Nanobody substitutions against RimI

The target is ribosomal protein S18 acetylase RimI from Streptomyces: MPLSFETDPAITRELSDGLSSLWADVTNADGAVGFLPPVTPEDIRPDLLNHLAAVDSGRTRMLIGRDETGAVAASAFLALNAHRLKRHWCSVYTVMVHPGAQGKGHGRDLMSAVEKAARDIDGITALRLSCRGGLGLERFYVSCGYHEVGRLPQAIMVSEDDFRDDVTFWLSLT

The starting nanobody binder, numbered sequentially like the target, is: DVQLVESGGGLVQPGGSLRLSCAASESIFTNGLLAWYRQGPGEQRELVAVIYVDDDQSYADSVKGRFTISRDNAKNMVYLLMSNLRPEDTAVYYCNRLYYEPWGQGTQVTVSS

A model of the two together, with the target as the first chain:
Amino acid sequence: MPLSFETDPAITRELSDGLSSLWADVTNADGAVGFLPPVTPEDIRPDLLNHLAAVDSGRTRMLIGRDETGAVAASAFLALNAHRLKRHWCSVYTVMVHPGAQGKGHGRDLMSAVEKAARDIDGITALRLSCRGGLGLERFYVSCGYHEVGRLPQAIMVSEDDFRDDVTFWLSLT
Amino acid sequence: DVQLVESGGGLVQPGGSLRLSCAASESIFTNGLLAWYRQGPGEQRELVAVIYVDDDQSYADSVKGRFTISRDNAKNMVYLLMSNLRPEDTAVYYCNRLYYEPWGQGTQVTVSS
């Protein structure tokens, strides 16, 4: 069953709880979304509320995917630039698909919805994102049309002896 | 220029109650995400309570069951009802839209015998 995508749904308690649970479940399944496992939804909540504040203020757009039961199963955030010389592109971050929904093409569907949402933002002609190297995410974003444009070697410490590259990708919408 | 005015703080004994109020000079609370924060001595500002667009709420674990956030959209007011206060609740309390840049002066709550 395909996910239902909505841009900037109302920020209700249910959405906040659903996103906290999604983010925690992705992290606990070893997803590279800014935390190391194990985490609880309450460990996530402060960072999530920071994301939601940016949406509430208009600095960021939010894309939410829901499964057939209405549960939050996917998300992405599109951060707009305040700098007058950078307003033509935005950053995509905290890209998540629930572990139970993975392997069904939903990641590609999410990224297609991200591209559509970006095209609806006046003046946006490109997307940037970063990912942790070495997990296959590079190939995934290339398959979505992104190009690697930079790499910071060993910039992400996942443990005392395990460092990963921070890899930056670009997608032109023109 | 938007101004935020917090009030209702004061000195209270442990177990006591206070009701904090927050007014904005403009309608910046128009069904957005509204919150109370606090900052204790030598601490970073922390989120205490959030009221969502559907008027449901969430709370920091340290205040669950003791604090209640509410709002009155017609008066452009946000409230924090604090009960069963403890010394660790001593802080300057701030209201705002979630992480909105201009902060008010805050209102001091001191819980002490």
């Amino acid at each position: 069953m395909p996910l239902s995508f909505e841009t900037d749904p109302a920020i209700t308690r249910e959405l906040s709880d659903g996103l906290s649970s999604l983010w925690a479940d992705v992290t606990n399944a070893d997803g590279a979304v800014g935390f190391l496992p194990p985490v609880t939804p309450e460990d996530i909540r402060p960072d999530l509320l920071n994301h939601l504040a940016a949406v509430d203020s208009g600095r960021t757009r939010m894309l939410i995917g829901r499964d057939e039961t209405g549960a939050v199963a996917a998300s992405a955030f599109l951060a707009l630039n305040a700098h007058r010389l950078k307003r033509h592109w935005c950053s995509v971050y905290t890209v998540m698909v629930h572990p139970g929904a993975q392997g069904k093409g939903h990641g590609r569907d999410l990224m297609s919805a991200v591209e559509k949402a970006a095209r609806d933002i006046d003046g946006i002609t490109a997307l940037r994102l970063s990912c942790r190297g070495g997990l296959g995410l590079e190939r995934f974003y290339v398959s979505c049309g992104y190009h690697e444009v930079g790499r910071l070697p060993q910039a992400i410490m996942v443990s005392e002896d395990d460092f990963r590259d921070d890899v930056t990708f670009w997608l032109s919408l023109t | 220029d938007v101004q935020l005015v917090e009030s209702g703080g004061g000195l209270v004994q442990p177990g006591g109650s206070l009701r904090l109020s927050c007014a904005a000079s403009e309608s910046i609370f128009t069904n957005g995400l509204l919150a109370w924060y606090r900052q204790g001595p030598g601490e970073q500002r922390e989120l205490v309570a959030v009221i969502y667009v559907d008027d449901d709420q969430s709370y920091a674990d340290s205040v669950k069951g003791r604090f209640t956030i509410s709002r009155d959209n017609a008066k452009n007011m946000v409230y924090l009802l604090m009960s069963n206060l403890r010394p660790e609740d001593t802080a300057v309390y701030y209201c705002n839209r979630l992480y909105y840049e201009p902060w008010g002066q805050g209102t001091q709550v001191t819980v002490s015998s």

All structures and binding outcomes here are computed, and none is measured.

1. Problem: Binder Leu33 in CDR1 rests against target Ile11, Leu52 and Asp56, while binder Gln57 in CDR2 makes a backbone hydrogen bond to target Arg13. What do Leu33Ile and Gln57Thr do? Solution: Predicted affinity is essentially unchanged, so the starting design remains the parent, the best design so far. Ile33 loses target Leu52 but is still hydrophobic, and Thr57 keeps the bond, which probably needs no particular side chain.

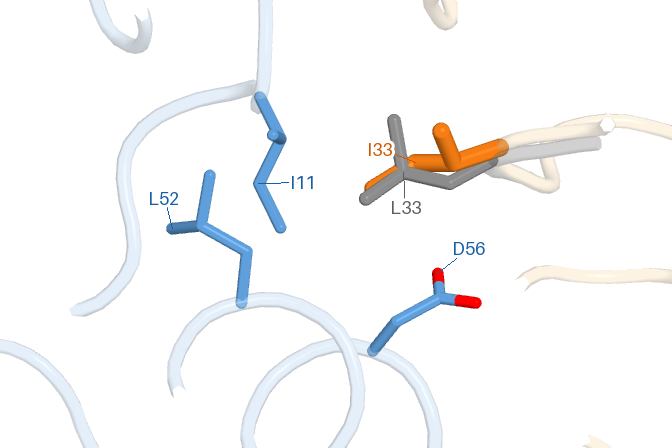
Leu33Ile beside target Ile11, Leu52 and Asp56, with the old side chain gray, the new one orange and target residues blue. Here and below, any dashes link polar atoms that lie close in one sampled model; the text counts only contacts that most of the models share.

2. Problem: Binder Gly32 grazes target Asp56. Binder Val53 contacts target Ala10 and Ile11, pairing backbones with the latter. How do Gly32Arg and Val53Thr fare? Solution: Predicted affinity increases, and this becomes the parent. Arg32 hydrogen-bonds to the backbone of target Asp56, and Thr53 adds a bond to that of Ile11. Either may explain the gain.

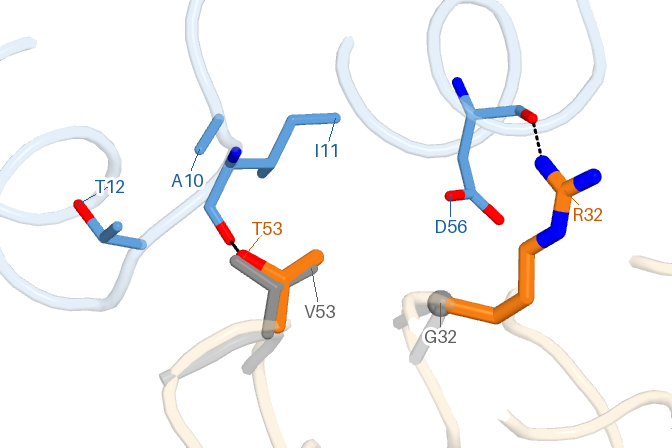
Val53Thr and Gly32Arg with target Ala10, Ile11, Thr12 and Asp56.

3. Problem: In CDR2, binder Tyr52 lies across target Ile11, Thr12, Arg13 and Ser16, hydrogen-bonding to the serine, and binder Asp54 contacts target Thr12. What follows from Tyr52Phe and Asp54His? Solution: The predicted effect is negative. Phe52 keeps the packing but lacks the hydroxyl to bond with Ser16, and His54 only brushes the target. These losses may contribute, as may salt bridges lost elsewhere.

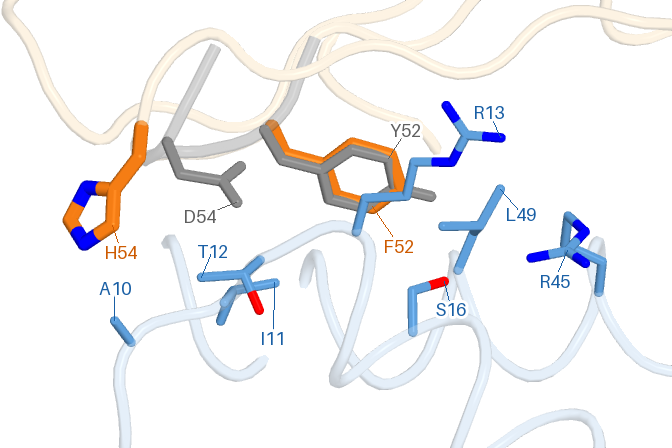
Tyr52Phe and Asp54His near target Ile11, Thr12, Arg13 and Ser16.

4. Problem: The same binder residues, covering target Ile11 to Arg13 and Ser16, undergo Tyr52Val and Asp54Tyr. What happens? Solution: Predicted affinity decreases sharply, and the complex cannot be modelled reliably. Valine is probably too small to replace the ring, though Tyr54 may also interfere.

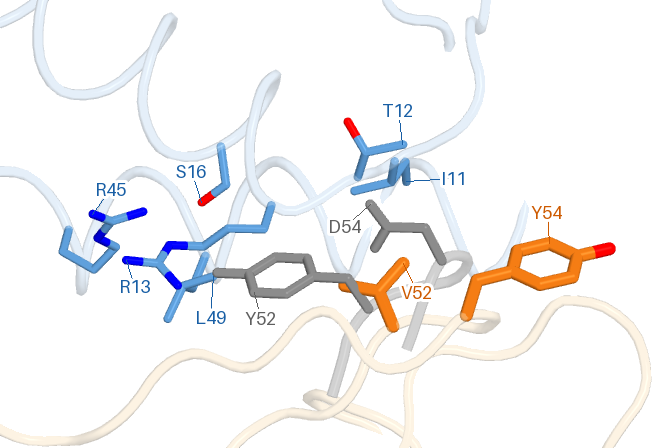
Tyr52Val and Asp54Tyr laid onto the parent's pose, near target Ile11, Thr12, Arg13 and Ser16.

5. Problem: Binder Leu33 and Thr53 both meet target Ile11, and binder Asp54 meets Thr12. What do Leu33Gln, Thr53Ile and Asp54Asn do? Solution: The variant is a far poorer predicted binder, with no dependable placement. Putting a polar amide against hydrophobic residues and removing the threonine hydroxyl are plausible, inseparable costs.

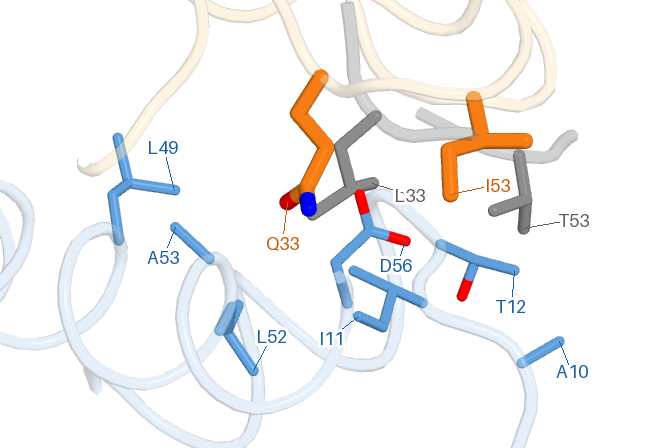
Leu33Gln and Thr53Ile near target Ile11, Leu52 and Asp56.

6. Problem: Binder Arg32 bonds to the backbone of target Asp56, and binder Arg97 in CDR3 forms a salt bridge with that aspartate. How do Arg32Tyr and Arg97Ser fare? Solution: They are predicted to diminish binding. Tyr32 and Ser97 hardly reach the target, suggesting that this acidic spot favors a positive partner.

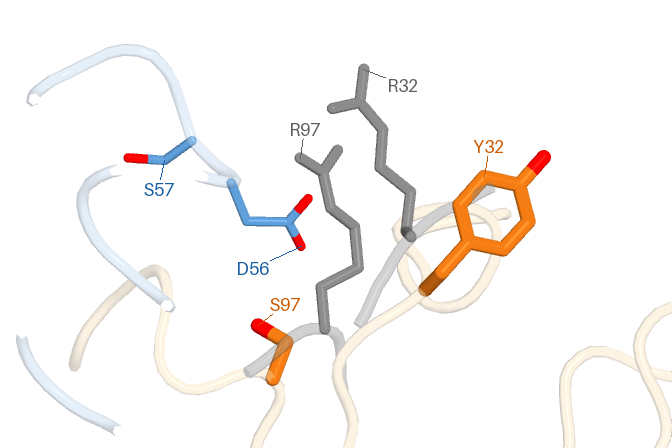
Arg97Ser and Arg32Tyr with target Asp56 and Ser57.

7. Problem: Binder Gln57 bonds through backbone to target Arg13, and binder Arg97 pairs with target Asp56. What follows from Gln57Glu and Arg97Tyr? Solution: The predicted effect is neutral, and the parent stays. Glu57 keeps the bond, while Tyr97 finds no lasting contact. The salt bridge seems dispensable here, perhaps because binder Arg32 remains and Leu33 gains a backbone bond to target Asp56.

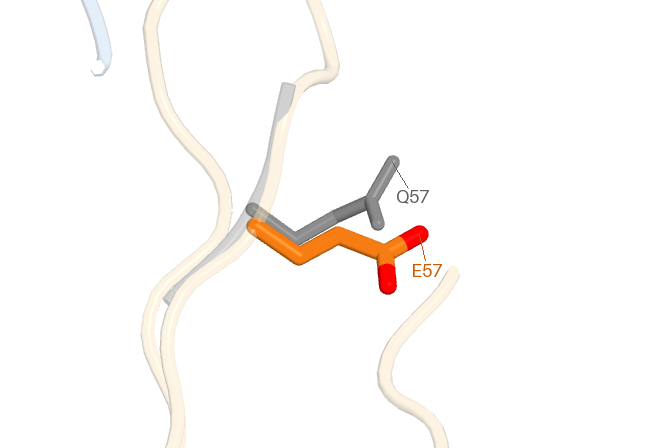
Gln57Glu, with no target residue close enough to draw.

8. Problem: Binder Arg32 and Thr53 hydrogen-bond to the backbones of target Asp56 and Ile11, respectively. What do Arg32Lys and Thr53Phe do? Solution: Predicted affinity holds level, and neither is kept. Lys32, also long and positive, preserves its bond. Phe53 retains the backbone pairing, and its contact with target Ala10 may offset the missing hydroxyl.

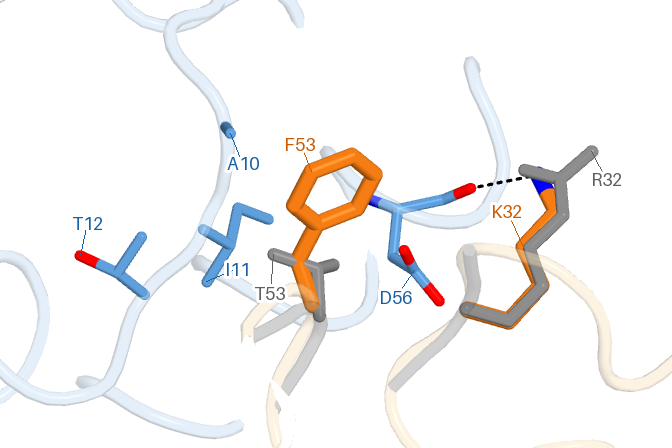
Thr53Phe and Arg32Lys with target Ala10, Ile11, Thr12 and Asp56.

9. Problem: Binder Asn31 skims target Asp56, and binder Tyr52 covers the target from Ile11 to Arg13, bonding to Ser16. How do Asn31Asp and Tyr52Trp fare? Solution: Predicted binding is about the same, so the parent stands. Asp31 stays peripheral. Trp52 loses the serine bond but extends to target Leu49 and Leu52, so broader packing may compensate.

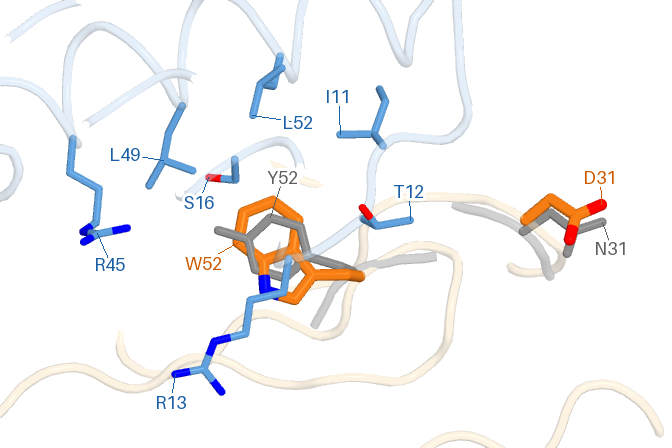
Tyr52Trp and Asn31Asp, with target Ile11, Arg13, Ser16, Leu49 and Leu52 among the residues drawn.

10. Problem: Binder Asp54 contacts target Thr12, and binder Asp56 forms a salt bridge with target Arg13. What happens with Asp54Leu and Asp56Phe? Solution: The predicted effect is strongly negative, leaving no trustworthy model of the complex. Hydrophobic side chains probably suit this polar patch badly.

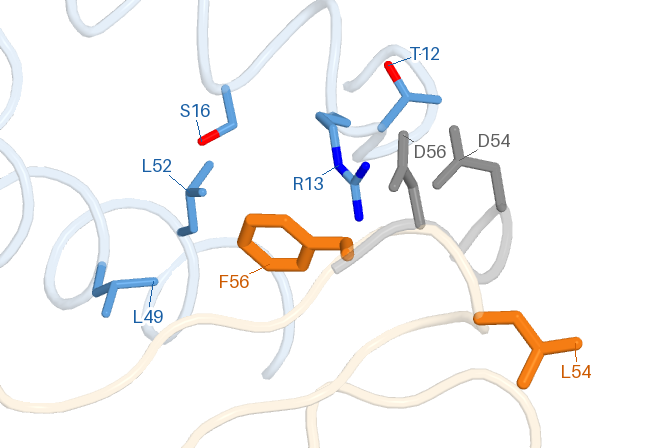
Asp56Phe and Asp54Leu near target Thr12, Arg13 and Ser16.

11. Problem: Binder Gln57 has its backbone bond to target Arg13, which binder Ser58 scarcely reaches. What do Gln57Ser and Ser58Asp do? Solution: Predicted affinity increases greatly, giving a new parent. Ser57 keeps the bond, and Asp58 forms a salt bridge with target Arg45, which likely outweighs repulsion from nearby target Asp17. Binder Arg97 also gains a bond to the backbone of target Asp56.

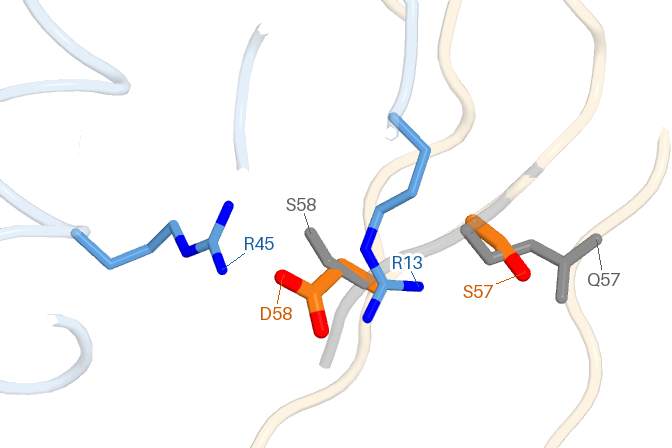
Ser58Asp and Gln57Ser with target Arg13 and Arg45.

12. Problem: Binder Arg32 holds target Asp56, while binder Asp54 and Ser57 meet target Thr12 and Arg13. How do Arg32Ser, Asp54Glu and Ser57Asn fare? Solution: This is a much poorer predicted binder. Glu54 and Asn57 keep their contacts, but Ser32 loses its hydrogen bond, probably being too short. Binder Thr53 and Arg97 lose contacts too, so the cost may be shared.

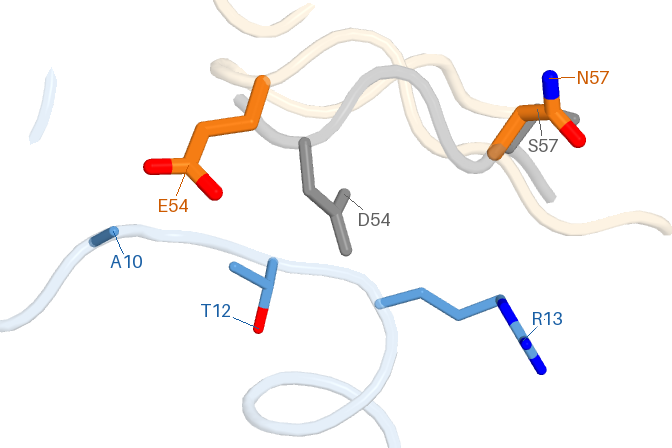
Asp54Glu and Ser57Asn with target Ala10, Thr12 and Arg13.

13. Problem: Binder Leu33 sits among target Ile11, Leu52 and Asp56, and binder Tyr99 in CDR3 lies along helical target residues Leu49, Asn50 and Ala53. What follows from Leu33Tyr and Tyr99His? Solution: Predicted affinity decreases steeply, and no convincing complex emerges. Tyrosine may crowd the leucine's site, or the smaller, more polar histidine may cover the helix poorly.

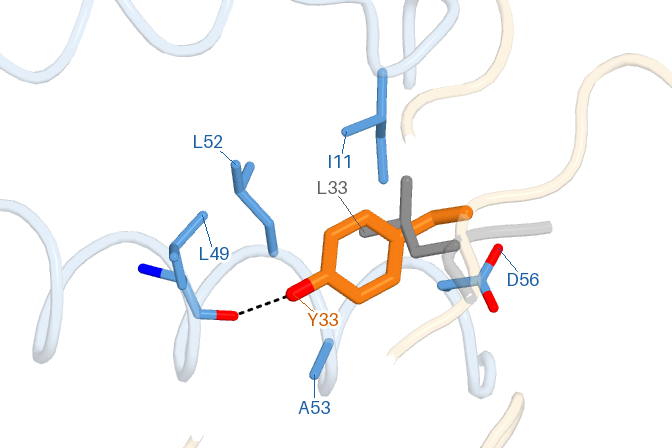
Leu33Tyr with target Ile11, Leu49, Leu52, Ala53 and Asp56.

14. Problem: Binder Asp54 touches target Thr12, and binder Leu98 rests on target Leu49 and Ala53. What do Asp54Asn and Leu98Tyr do? Solution: The pair is predicted to diminish binding. Asn54 still meets Thr12, but Tyr98 leaves Leu49 for target Asn50 and Arg59, and binder Leu33 loses target Ile11 and Leu52. The ring may displace the hydrophobic packing, although the lost charge could also matter.

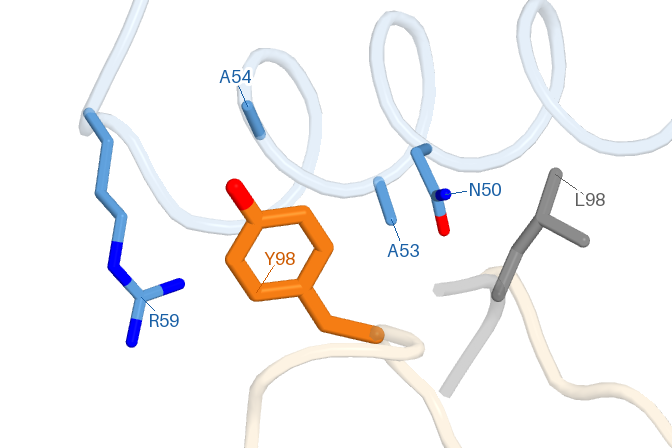
Leu98Tyr near target Asn50, Ala53 and Arg59, with the old binder laid onto the new pose.

15. Problem: Binder Arg32 bonds to target Asp56, and binder Asp58 pairs with target Arg45. What happens with Arg32Ser and Asp58Ser? Solution: Predicted affinity decreases. Both serines make only glancing contact, consistent with a need for reach or charge at one or both positions.

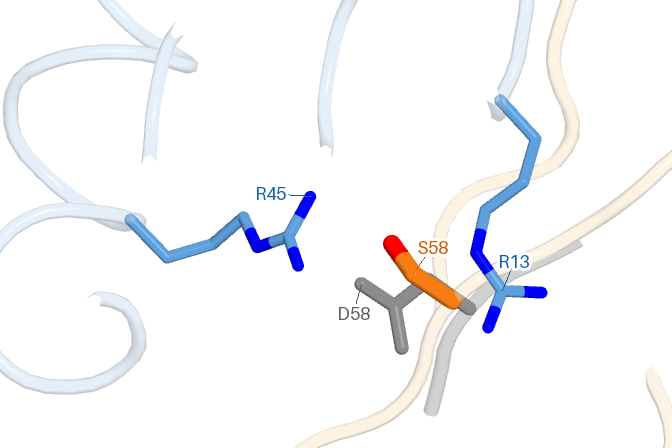
Asp58Ser with target Arg13 and Arg45.

16. Problem: Binder Ser57 bonds through backbone to target Arg13, and binder Arg97 has a salt bridge and hydrogen bond with target Asp56. How do Ser57Tyr and Arg97Gln fare? Solution: The predicted effect is heavily negative. Tyr57 keeps its bond, Gln97 only grazes target Ala53, and binder Leu33 and Tyr52 slip off target Ile11. Since trial 7 tolerates losing Arg97, disturbed packing may matter more than the charge.

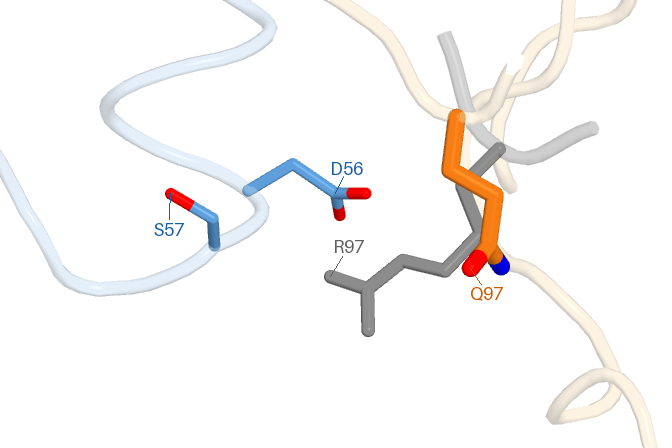
Arg97Gln with target Asp56 and Ser57.

17. Problem: Binder Asn31 skims target Asp56, binder Asp56 lies against target Arg13, and binder Tyr100 has no persistent contact. What do Asn31Gly, Asp56Asn and Tyr100Ala do? Solution: They are predicted to boost binding, and all are kept. Gly31 and Ala100 stay peripheral, Asn56 still meets Arg13, and binder Arg97 releases target Asp56. Binder Asp58 gains a salt bridge to Arg13, perhaps because a competing negative charge is gone, but no substitution can be credited alone.

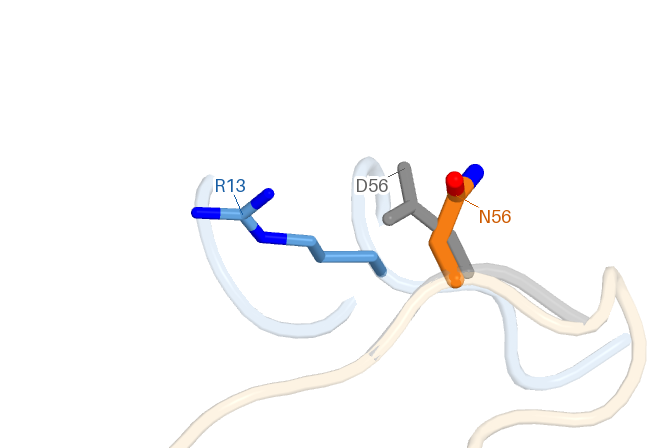
Asp56Asn with target Arg13.

The best design combines the substitutions of trials 2, 11 and 17, and is a far better predicted binder than the start, with a confidently modelled interface: DVQLVESGGGLVQPGGSLRLSCAASESIFTGRLLAWYRQGPGEQRELVAVIYTDDNSDYADSVKGRFTISRDNAKNMVYLLMSNLRPEDTAVYYCNRLYAEPWGQGTQVTVSS

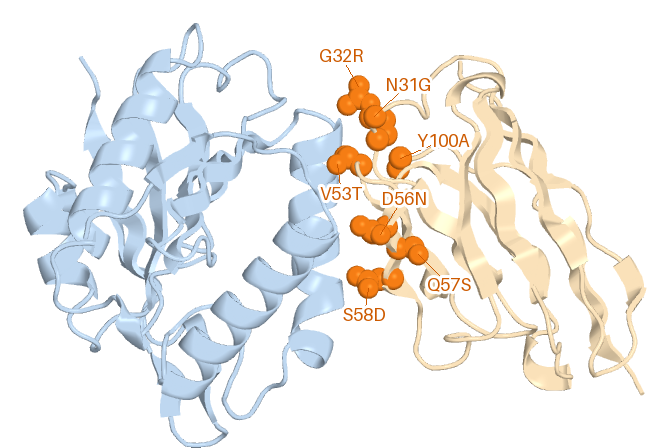
The final complex, with the target pale blue, the binder pale orange and side chains that differ from the start as orange spheres.

The predictions favor a binder that covers the target's hydrophobic patch around Ile11, Leu49, Leu52 and Ala53 and complements the charges beside it. In the binder, that means a medium aliphatic residue at 33, tyrosine or tryptophan at 52, and Leu98 and Tyr99 along the helix. Binder position 32 suits arginine or lysine reaching target Asp56, and 58 suits aspartate facing target Arg13 and Arg45. Binder positions 53 and 57 bond through backbone and allow some variety, with threonine and serine in the best design, while 56 accepts a small polar residue.

The predictions also favor keeping binder Asp54, since every variant replacing it fares worse. They discourage glutamine or tyrosine at binder position 33, valine at 52, serine at 32 and hydrophobic residues at 54 and 56 together. Every trial changes several residues at once, so each of these preferences is an inference.